Scientist: An exposed phenylalanine stands out on the strands of our target, a bacteriophage head-tail adaptor from Bacteroides.

The target sequence is: MRAALLREFIIIYRYENIQSETGQITKEKKEIALLRAYRLKSTGQNKEVAKELFDSQSIVFQIRYFPDIQDSDIISYKDTEYKITFIDENIWDRTLKITVQKINK

The starting nanobody, numbered sequentially rather than by an antibody scheme, is: QVQLVETGGGLVQPGGSLRLSCTASGFSSSYLIGTWYRQAPGKQRELVAVITLESGLTNYTDSVRGRFTISRDNTKNMVYLQMNSLKPEDTAVYYCNVNYSSSWGQGTQVTVSS

Computed backbone of the complex, before any changes:
Amino acid sequence: MRAALLREFIIIYRYENIQSETGQITKEKKEIALLRAYRLKSTGQNKEVAKELFDSQSIVFQIRYFPDIQDSDIISYKDTEYKITFIDENIWDRTLKITVQKINK
Amino acid sequence: QVQLVETGGGLVQPGGSLRLSCTASGFSSSYLIGTWYRQAPGKQRELVAVITLESGLTNYTDSVRGRFTISRDNTKNMVYLQMNSLKPEDTAVYYCNVNYSSSWGQGTQVTVSS
């Protein structure tokens, strides 16, 4: 993957369980990585309303291989958090395509 | 109102150094991200460097890695870009941003020429 395509950046967050002195378990959000990313554009025709709604709430990022990523990680992009719905590894060019969906509150 | 002011640009010879500063005002104390971009004549604005507030994680475009260092001073709400080993290809107007603000400063011109 050419470096010139990596025009975006994402933060990977991970929630980790932390046990207090009293044994109480809480979850803490930790920054795992700050990665450059290529945001893949929807190509071709936008024929279907359902596809347009999906594209507005879903993004595909292409990143260089990052083996520590987990399906449960949270992606932050432009101050908005996304859950990972799919990770697709391309062994040939050692990249990952990660499909993410906006977390609605 | 968000305001971003870039300073520290100038004319420098190849191999020289400059330190850019970004003063950000009008932001809440919860901003998370400092960035530097640059735009050369006739080209699109490109990402140069990024830093996170919480952990101080940094990332750089490949052409500046090892030569530029992004940093911030949380007490002064400033973001910096230390540029070393400058090359003519680094000639551009440099812009900072904070938290993907839609507001932009005037930028600061960096010119690397012998």
């Amino acid at each position: 993957m050419r470096a010139a395509l990596l025009r975006e950046f994402i933060i990977i967050y991970r929630y980790e369980n932390i046990q207090s002195e009293t044994g109480q378990i809480t979850k803490e959000k930790k920054e795992i990585a700050l990665l450059r990313a290529y945001r893949l554009k929807s190509t071709g025709q936008n024929k279907e309303v359902a596809k347009e709604l999906f594209d507005s709430q879903s993004i595909v990022f292409q990143i260089r291989y990052f083996p520590d990523i987990q399906d449960s990680d949270i992606i932050s992009y432009k101050d908005t958090e996304y859950k990972i719905t799919f990770i697709d590894e391309n062994i040939w060019d050692r990249t990952l395509k990660i499909t993410v969906q906006k977390i609605n509150k | 109102q968000v305001q971003l002011v870039e300073t520290g640009g100038g004319l420098v010879q190849p191999g020289g150094s400059l330190r850019l500063s970004c003063t950000a005002s009008g932001f809440s104390s919860s901003y998370l991200i400092g960035t530097w971009y640059r735009q050369a004549p006739g080209k699109q604005r490109e990402l140069v460097a990024v830093i996170t507030l919480e952990s101080g994680l940094t990332n750089y475009t490949d052409s500046v890695r090892g030569r530029f260092t992004i940093s911030r001073d949380n007490t002064k709400n400033m973001v910096y870009l230390q540029m070393n080993s400058l090359k003519p290809e680094d000639t551009a107007v440099y812009y900072c941003n904070v938290n993907y603000s839609s507001s932009w400063g005037q930028g600061t011109q960096v010119t690397v020429s012998s």

How do they meet?

Colleague: Every structure and binding outcome here comes from a model, not from measurement. That phenylalanine, target F9, is surrounded by binder I33 and T35 in CDR1, L47 in the framework, V50 in CDR2 and Y100 in CDR3. CDR2 also follows the target strand from E31 to R36, while binder framework residue D62 forms salt bridges with target R36 and R64.

Scientist: Does the binder mutation I51Y bring stronger predicted binding than the start?

Colleague: No, predicted binding weakens greatly. Binder I51, in CDR2, only grazes target L34, yet the mutant cannot be placed reliably. That slight contact explains little; perhaps tyrosine disturbs the nanobody's own packing.

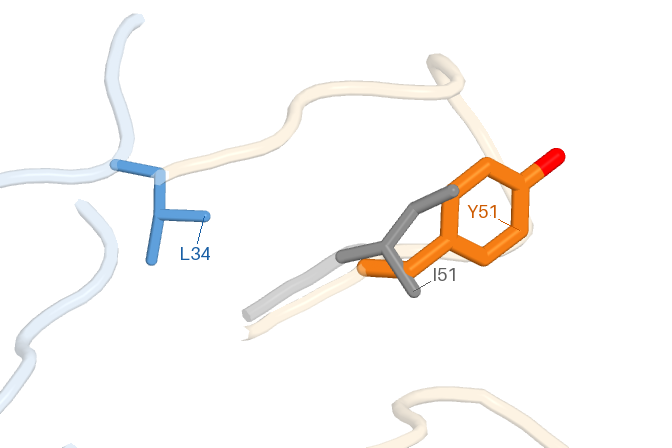
I51Y beside target L34, with the old side chain gray, the new one orange and the target blue. These views use one predicted model apiece and draw its polar contacts as dashes; the description keeps to bonds found in a majority of the models.

Scientist: Is the modelled effect of I33R on affinity positive, negative or null?

Colleague: Strongly negative in the model. Binder I33 rests against target F9, and with arginine no dependable complex emerges. A long, charged side chain probably suits this hydrophobic patch poorly.

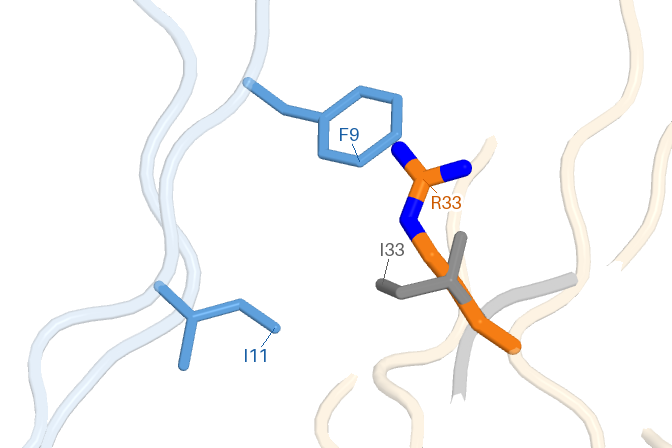
I33R laid onto the earlier pose, with target F9 and I11.

Scientist: Would a mutant combining T52I, S55N and N59Q be expected to bind better or worse?

Colleague: Far worse, by prediction, with no settled placement. In CDR2, binder T52 and S55 hydrogen-bond to target E31, and binder N59 to the backbone of target L34. The mutant removes the hydroxyls and lengthens the amide, but the blame cannot be divided.

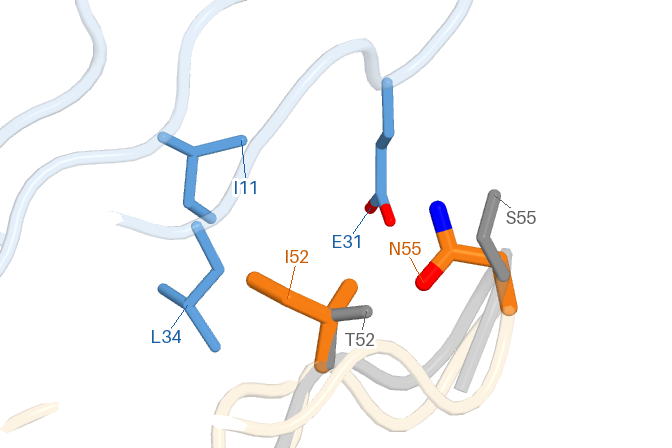
T52I and S55N laid onto the earlier pose, with target I11, E31 and L34.

Scientist: Does Y100F strengthen the binder's predicted hold?

Colleague: No, predicted binding gets weaker. Binder Y100 lies against target F9 and K78. Phenylalanine keeps the ring and drops the hydroxyl, yet the pose becomes uncertain. The original contacts do not explain why.

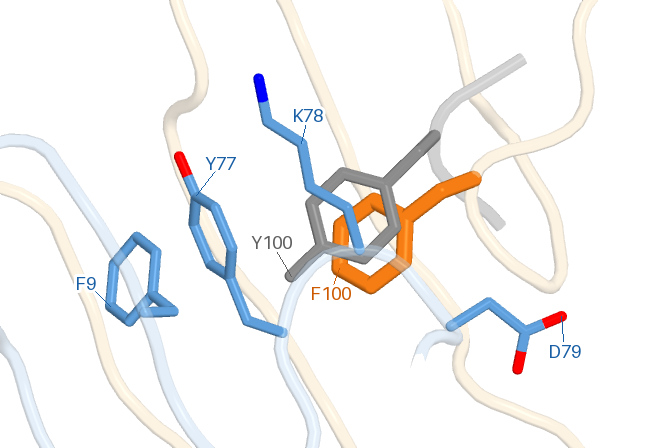
Y100F with target F9, Y77, K78 and D79.

Scientist: How does T52H alter the modelled interaction?

Colleague: The modelled interaction is greatly diminished. Binder T52 nestles among target I11, E31 and L34, and the mutant has no trustworthy pose. Histidine can form hydrogen bonds too, but its ring may be too large for this spot.

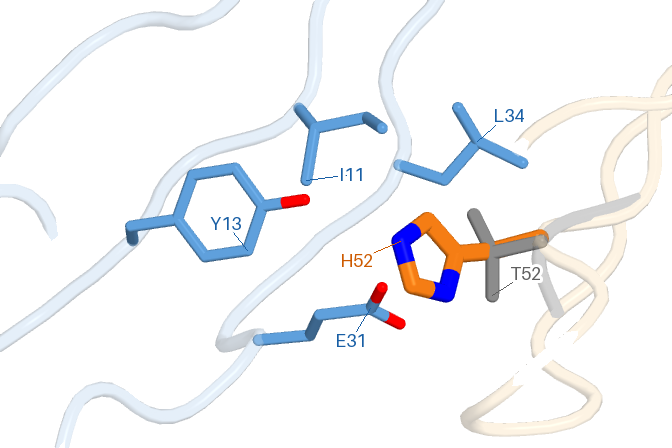
T52H laid onto the earlier pose, with target I11, Y13, E31 and L34.

Scientist: Do V50L, T52N and Y100Q together bring stronger computed binding?

Colleague: No, computed binding weakens, and the arrangement is unclear. Binder V50, against target F9 and L34, grows; binder T52 trades its hydroxyl for an amide; and binder Y100 loses its ring. Any of these could be responsible.

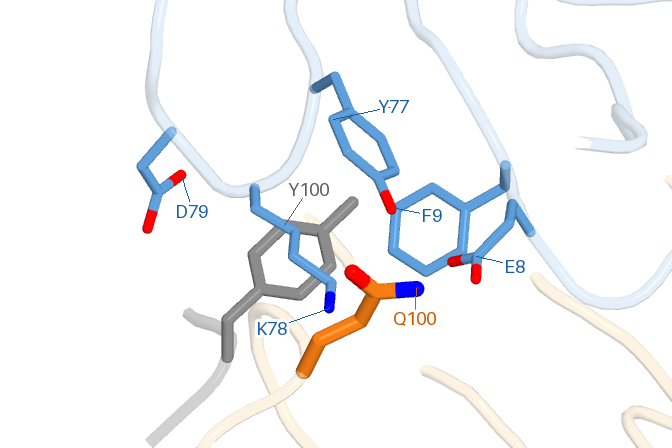
Y100Q with target E8, F9, Y77, K78 and D79.

Scientist: What is the predicted effect on affinity of T58S, N59Q and Y100I?

Colleague: Strongly negative, with no reliable complex predicted. Binder T58 merely brushes target L34, whereas binder N59 bonds to that residue's backbone and leans on target R36. Glutamine may overreach there, or isoleucine may replace the CDR3 ring poorly. The start remains the best design so far.

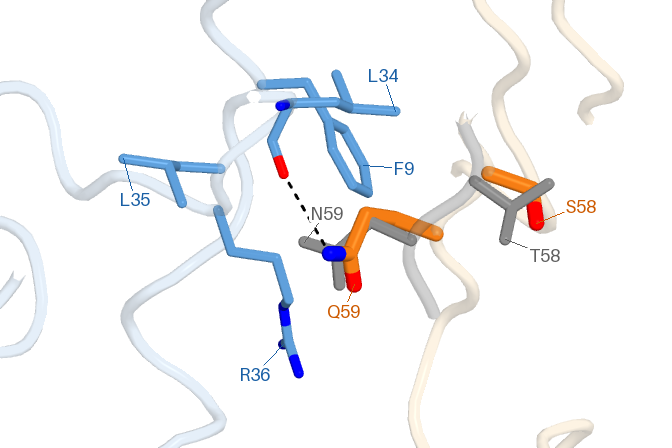
N59Q and T58S with target F9, L34, L35 and R36.

Scientist: Would a mutant with I33Y, E54K and N99S be expected to bind better or worse?

Colleague: Better, the model says, so all three are carried forward. Binder Y33 keeps the contact with target F9, reaches target I11 and hydrogen-bonds to target D79. E54K removes a negative charge near the acidic target E31, leaving a lysine that skims target K29 and E31. Binder S99 grazes target D79, where asparagine had no lasting contact. Both fuller packing and less repulsion could contribute.

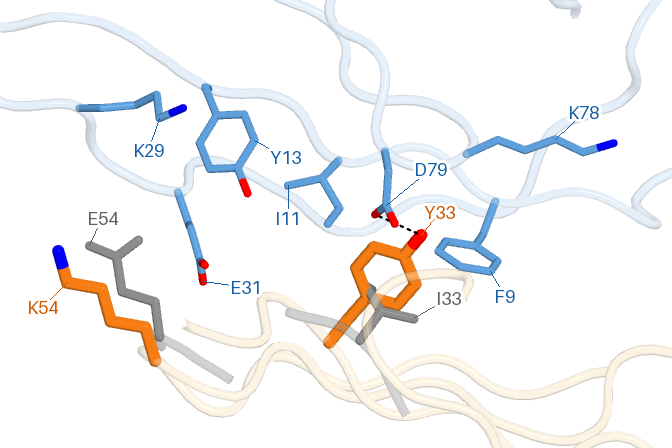
I33Y and E54K with target F9, I11, Y13, K29, E31, K78 and D79.

Scientist: Does the reversal Y33I strengthen the predicted hold over the best design so far?

Colleague: No, predicted binding gets weaker. Isoleucine still touches target F9 and I11 but cannot hydrogen-bond to target D79. This isolates a contribution from binder Y33, which could come from its ring, its hydroxyl or both.

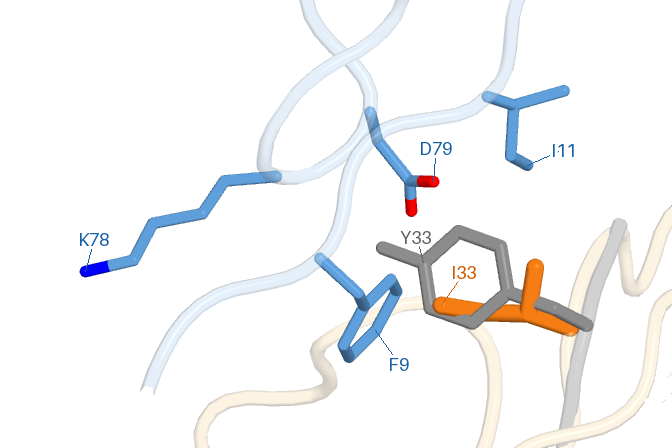
Y33I with target F9, I11, K78 and D79.

Scientist: How does N59S alter the computed interaction?

Colleague: The computed interaction is diminished. Serine still meets target L34 but loses the bond to its backbone and the packing against target R36. It seems too short to do asparagine's job.

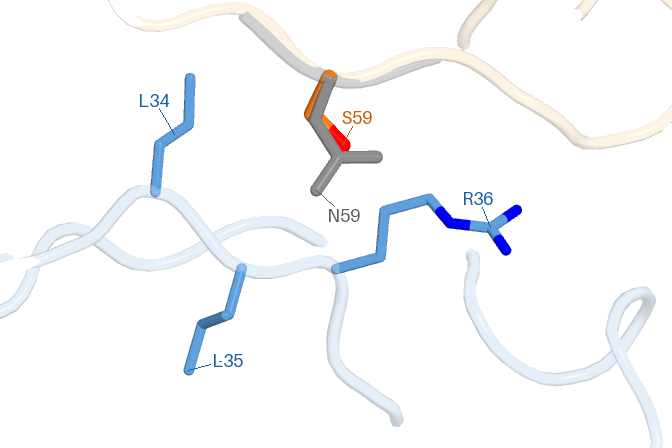
N59S with target L34, L35 and R36.

Scientist: Does S55R bring about stronger predicted binding?

Colleague: No, predicted binding weakens. Binder S55 touches and hydrogen-bonds to target E31. Arginine stays against that glutamate with hydrogen bonds involving backbone atoms, and the backbone of binder K54 joins in, but no salt bridge appears. The contacts do not clearly explain the loss; a small hydroxyl may simply fit better.

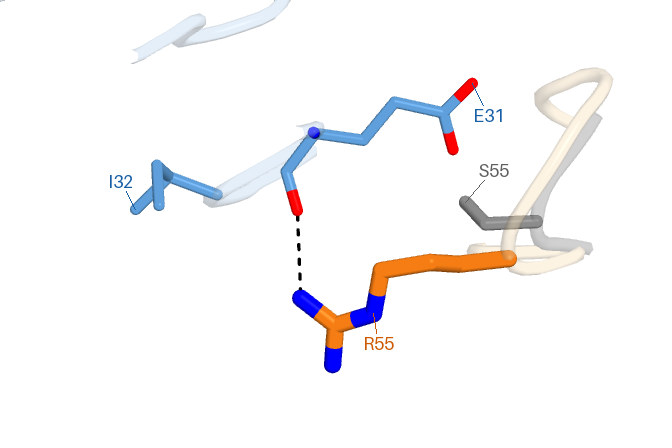
S55R with target E31 and I32.

Scientist: Is the modelled effect of T52S on affinity positive, negative or null?

Colleague: About null in the model, so threonine stays. Serine keeps the hydrogen bond to target E31 but gives up packing against target I11, E31 and L34. Elsewhere, binder L32 meets target D79, binder L47 meets target R36, and binder N59 trades packing on target L34 for a hydrogen bond to target R36. The hydroxyl appears to matter more than the methyl.

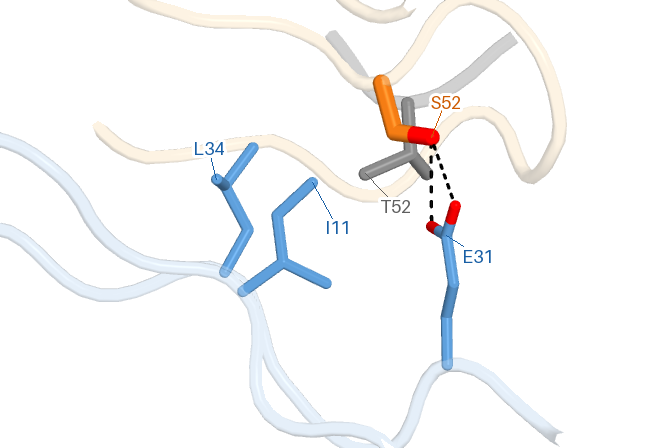
T52S with target I11, E31 and L34.

Scientist: Would a mutant with T35F, V50L and S99H be expected to bind better or worse?

Colleague: Far worse, by prediction, with no convincing placement. Binder T35 and V50 already touch target F9, so larger side chains may crowd it. Histidine also adds bulk near target D79, and these effects cannot be separated.

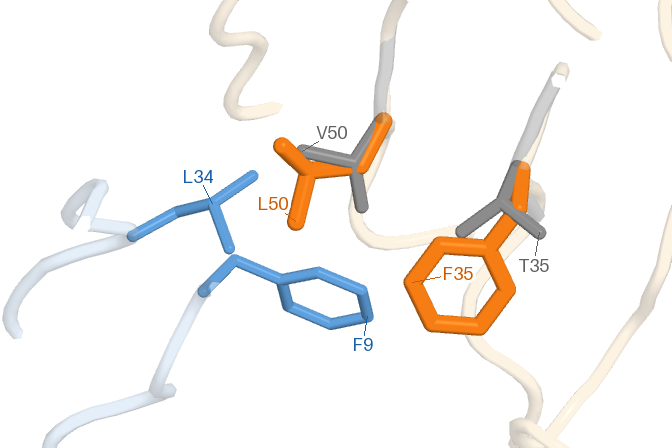
V50L and T35F laid onto the earlier pose, with target F9 and L34.

Scientist: Does L53F strengthen the binder's predicted hold?

Colleague: Yes, predicted binding strengthens, making this the best design so far. Neither leucine nor phenylalanine at this CDR2 position keeps any contact with the target, so the interface offers no explanation. The ring might steady the loop.

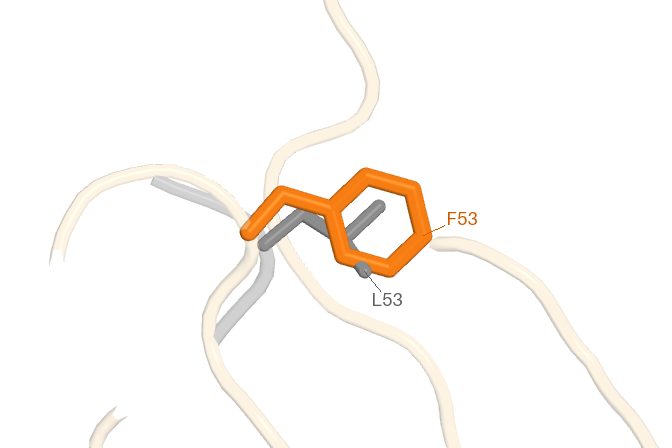
L53F, with no target residue close enough to be drawn.

Scientist: How does Y33L alter the modelled interaction?

Colleague: The modelled interaction is greatly diminished. Leucine retains target I11 but loses target F9 and the hydrogen bond to target D79. Binder Y100 also loses its packing and backbone bond to that aspartate. Hydrophobicity alone seems insufficient without a shape that reaches the target's ring.

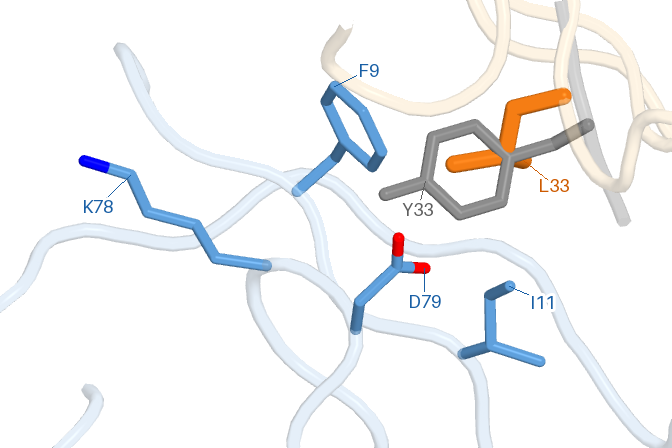
Y33L with target F9, I11, K78 and D79.

Scientist: Does L32K bring stronger computed binding than the best design so far?

Colleague: Yes, computed binding is stronger, and the mutation is kept. Binder L32, in CDR1, only brushes target E31 and D79. Lysine sits near the similarly charged target K29, while binder Y33 and Y100 lose their hydrogen bonds to target D79 and binder T52 comes off target L34. These contacts do not account for the gain.

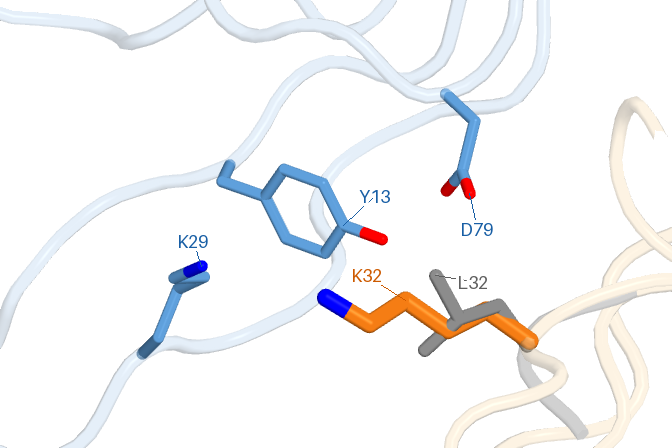
L32K with target Y13, K29 and D79.

Scientist: Is the predicted effect of T58I on affinity positive, negative or null?

Colleague: Strongly negative, and no dependable pose is predicted. Binder T58 has only a glancing contact with target L34, too little to explain this. Losing its hydroxyl might unsettle CDR2 beside binder N59.

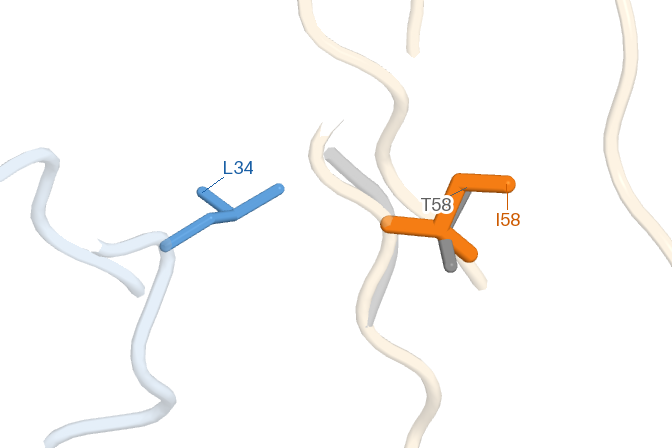
T58I laid onto the earlier pose, with target L34.

Scientist: Which design comes out best overall?

Colleague: The one carrying L32K, I33Y, L53F, E54K and N99S. It is predicted to bind far better than the start, with moderate confidence in its interface.

Its sequence is: QVQLVETGGGLVQPGGSLRLSCTASGFSSSYKYGTWYRQAPGKQRELVAVITFKSGLTNYTDSVRGRFTISRDNTKNMVYLQMNSLKPEDTAVYYCNVSYSSSWGQGTQVTVSS

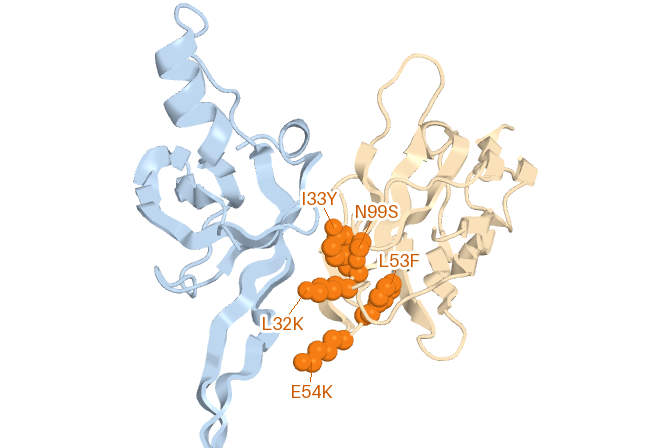
The final complex, target pale blue and binder pale orange, with side chains that differ from the start as orange spheres.

Scientist: What does this target want from a binder?

Colleague: The predictions favor a close fit around target F9 and I11: tyrosine at binder position 33, with the compact T35 and V50 and framework L47 alongside. Tyrosine's ring may matter more than its bond to target D79, which the final design lacks. They also favor keeping binder Y100, which ends up against target K78.

At target E31, they favor small hydroxyl side chains: threonine or serine at binder position 52, and serine at 55. Removing the acid at binder position 54 may help, though that mutation is never isolated. Along target L34 and R36, asparagine suits binder position 59. The salt bridges of binder D62 and the backbone bond from binder Y60 to target R36 persist, but neither position is varied.

The predictions disfavor arginine or leucine at binder position 33, bulk at 52 or 55, and probably crowding around target F9. Binder positions with little contact still matter: K32 and F53 improve predicted binding, whereas I51Y and T58I sharply reduce it.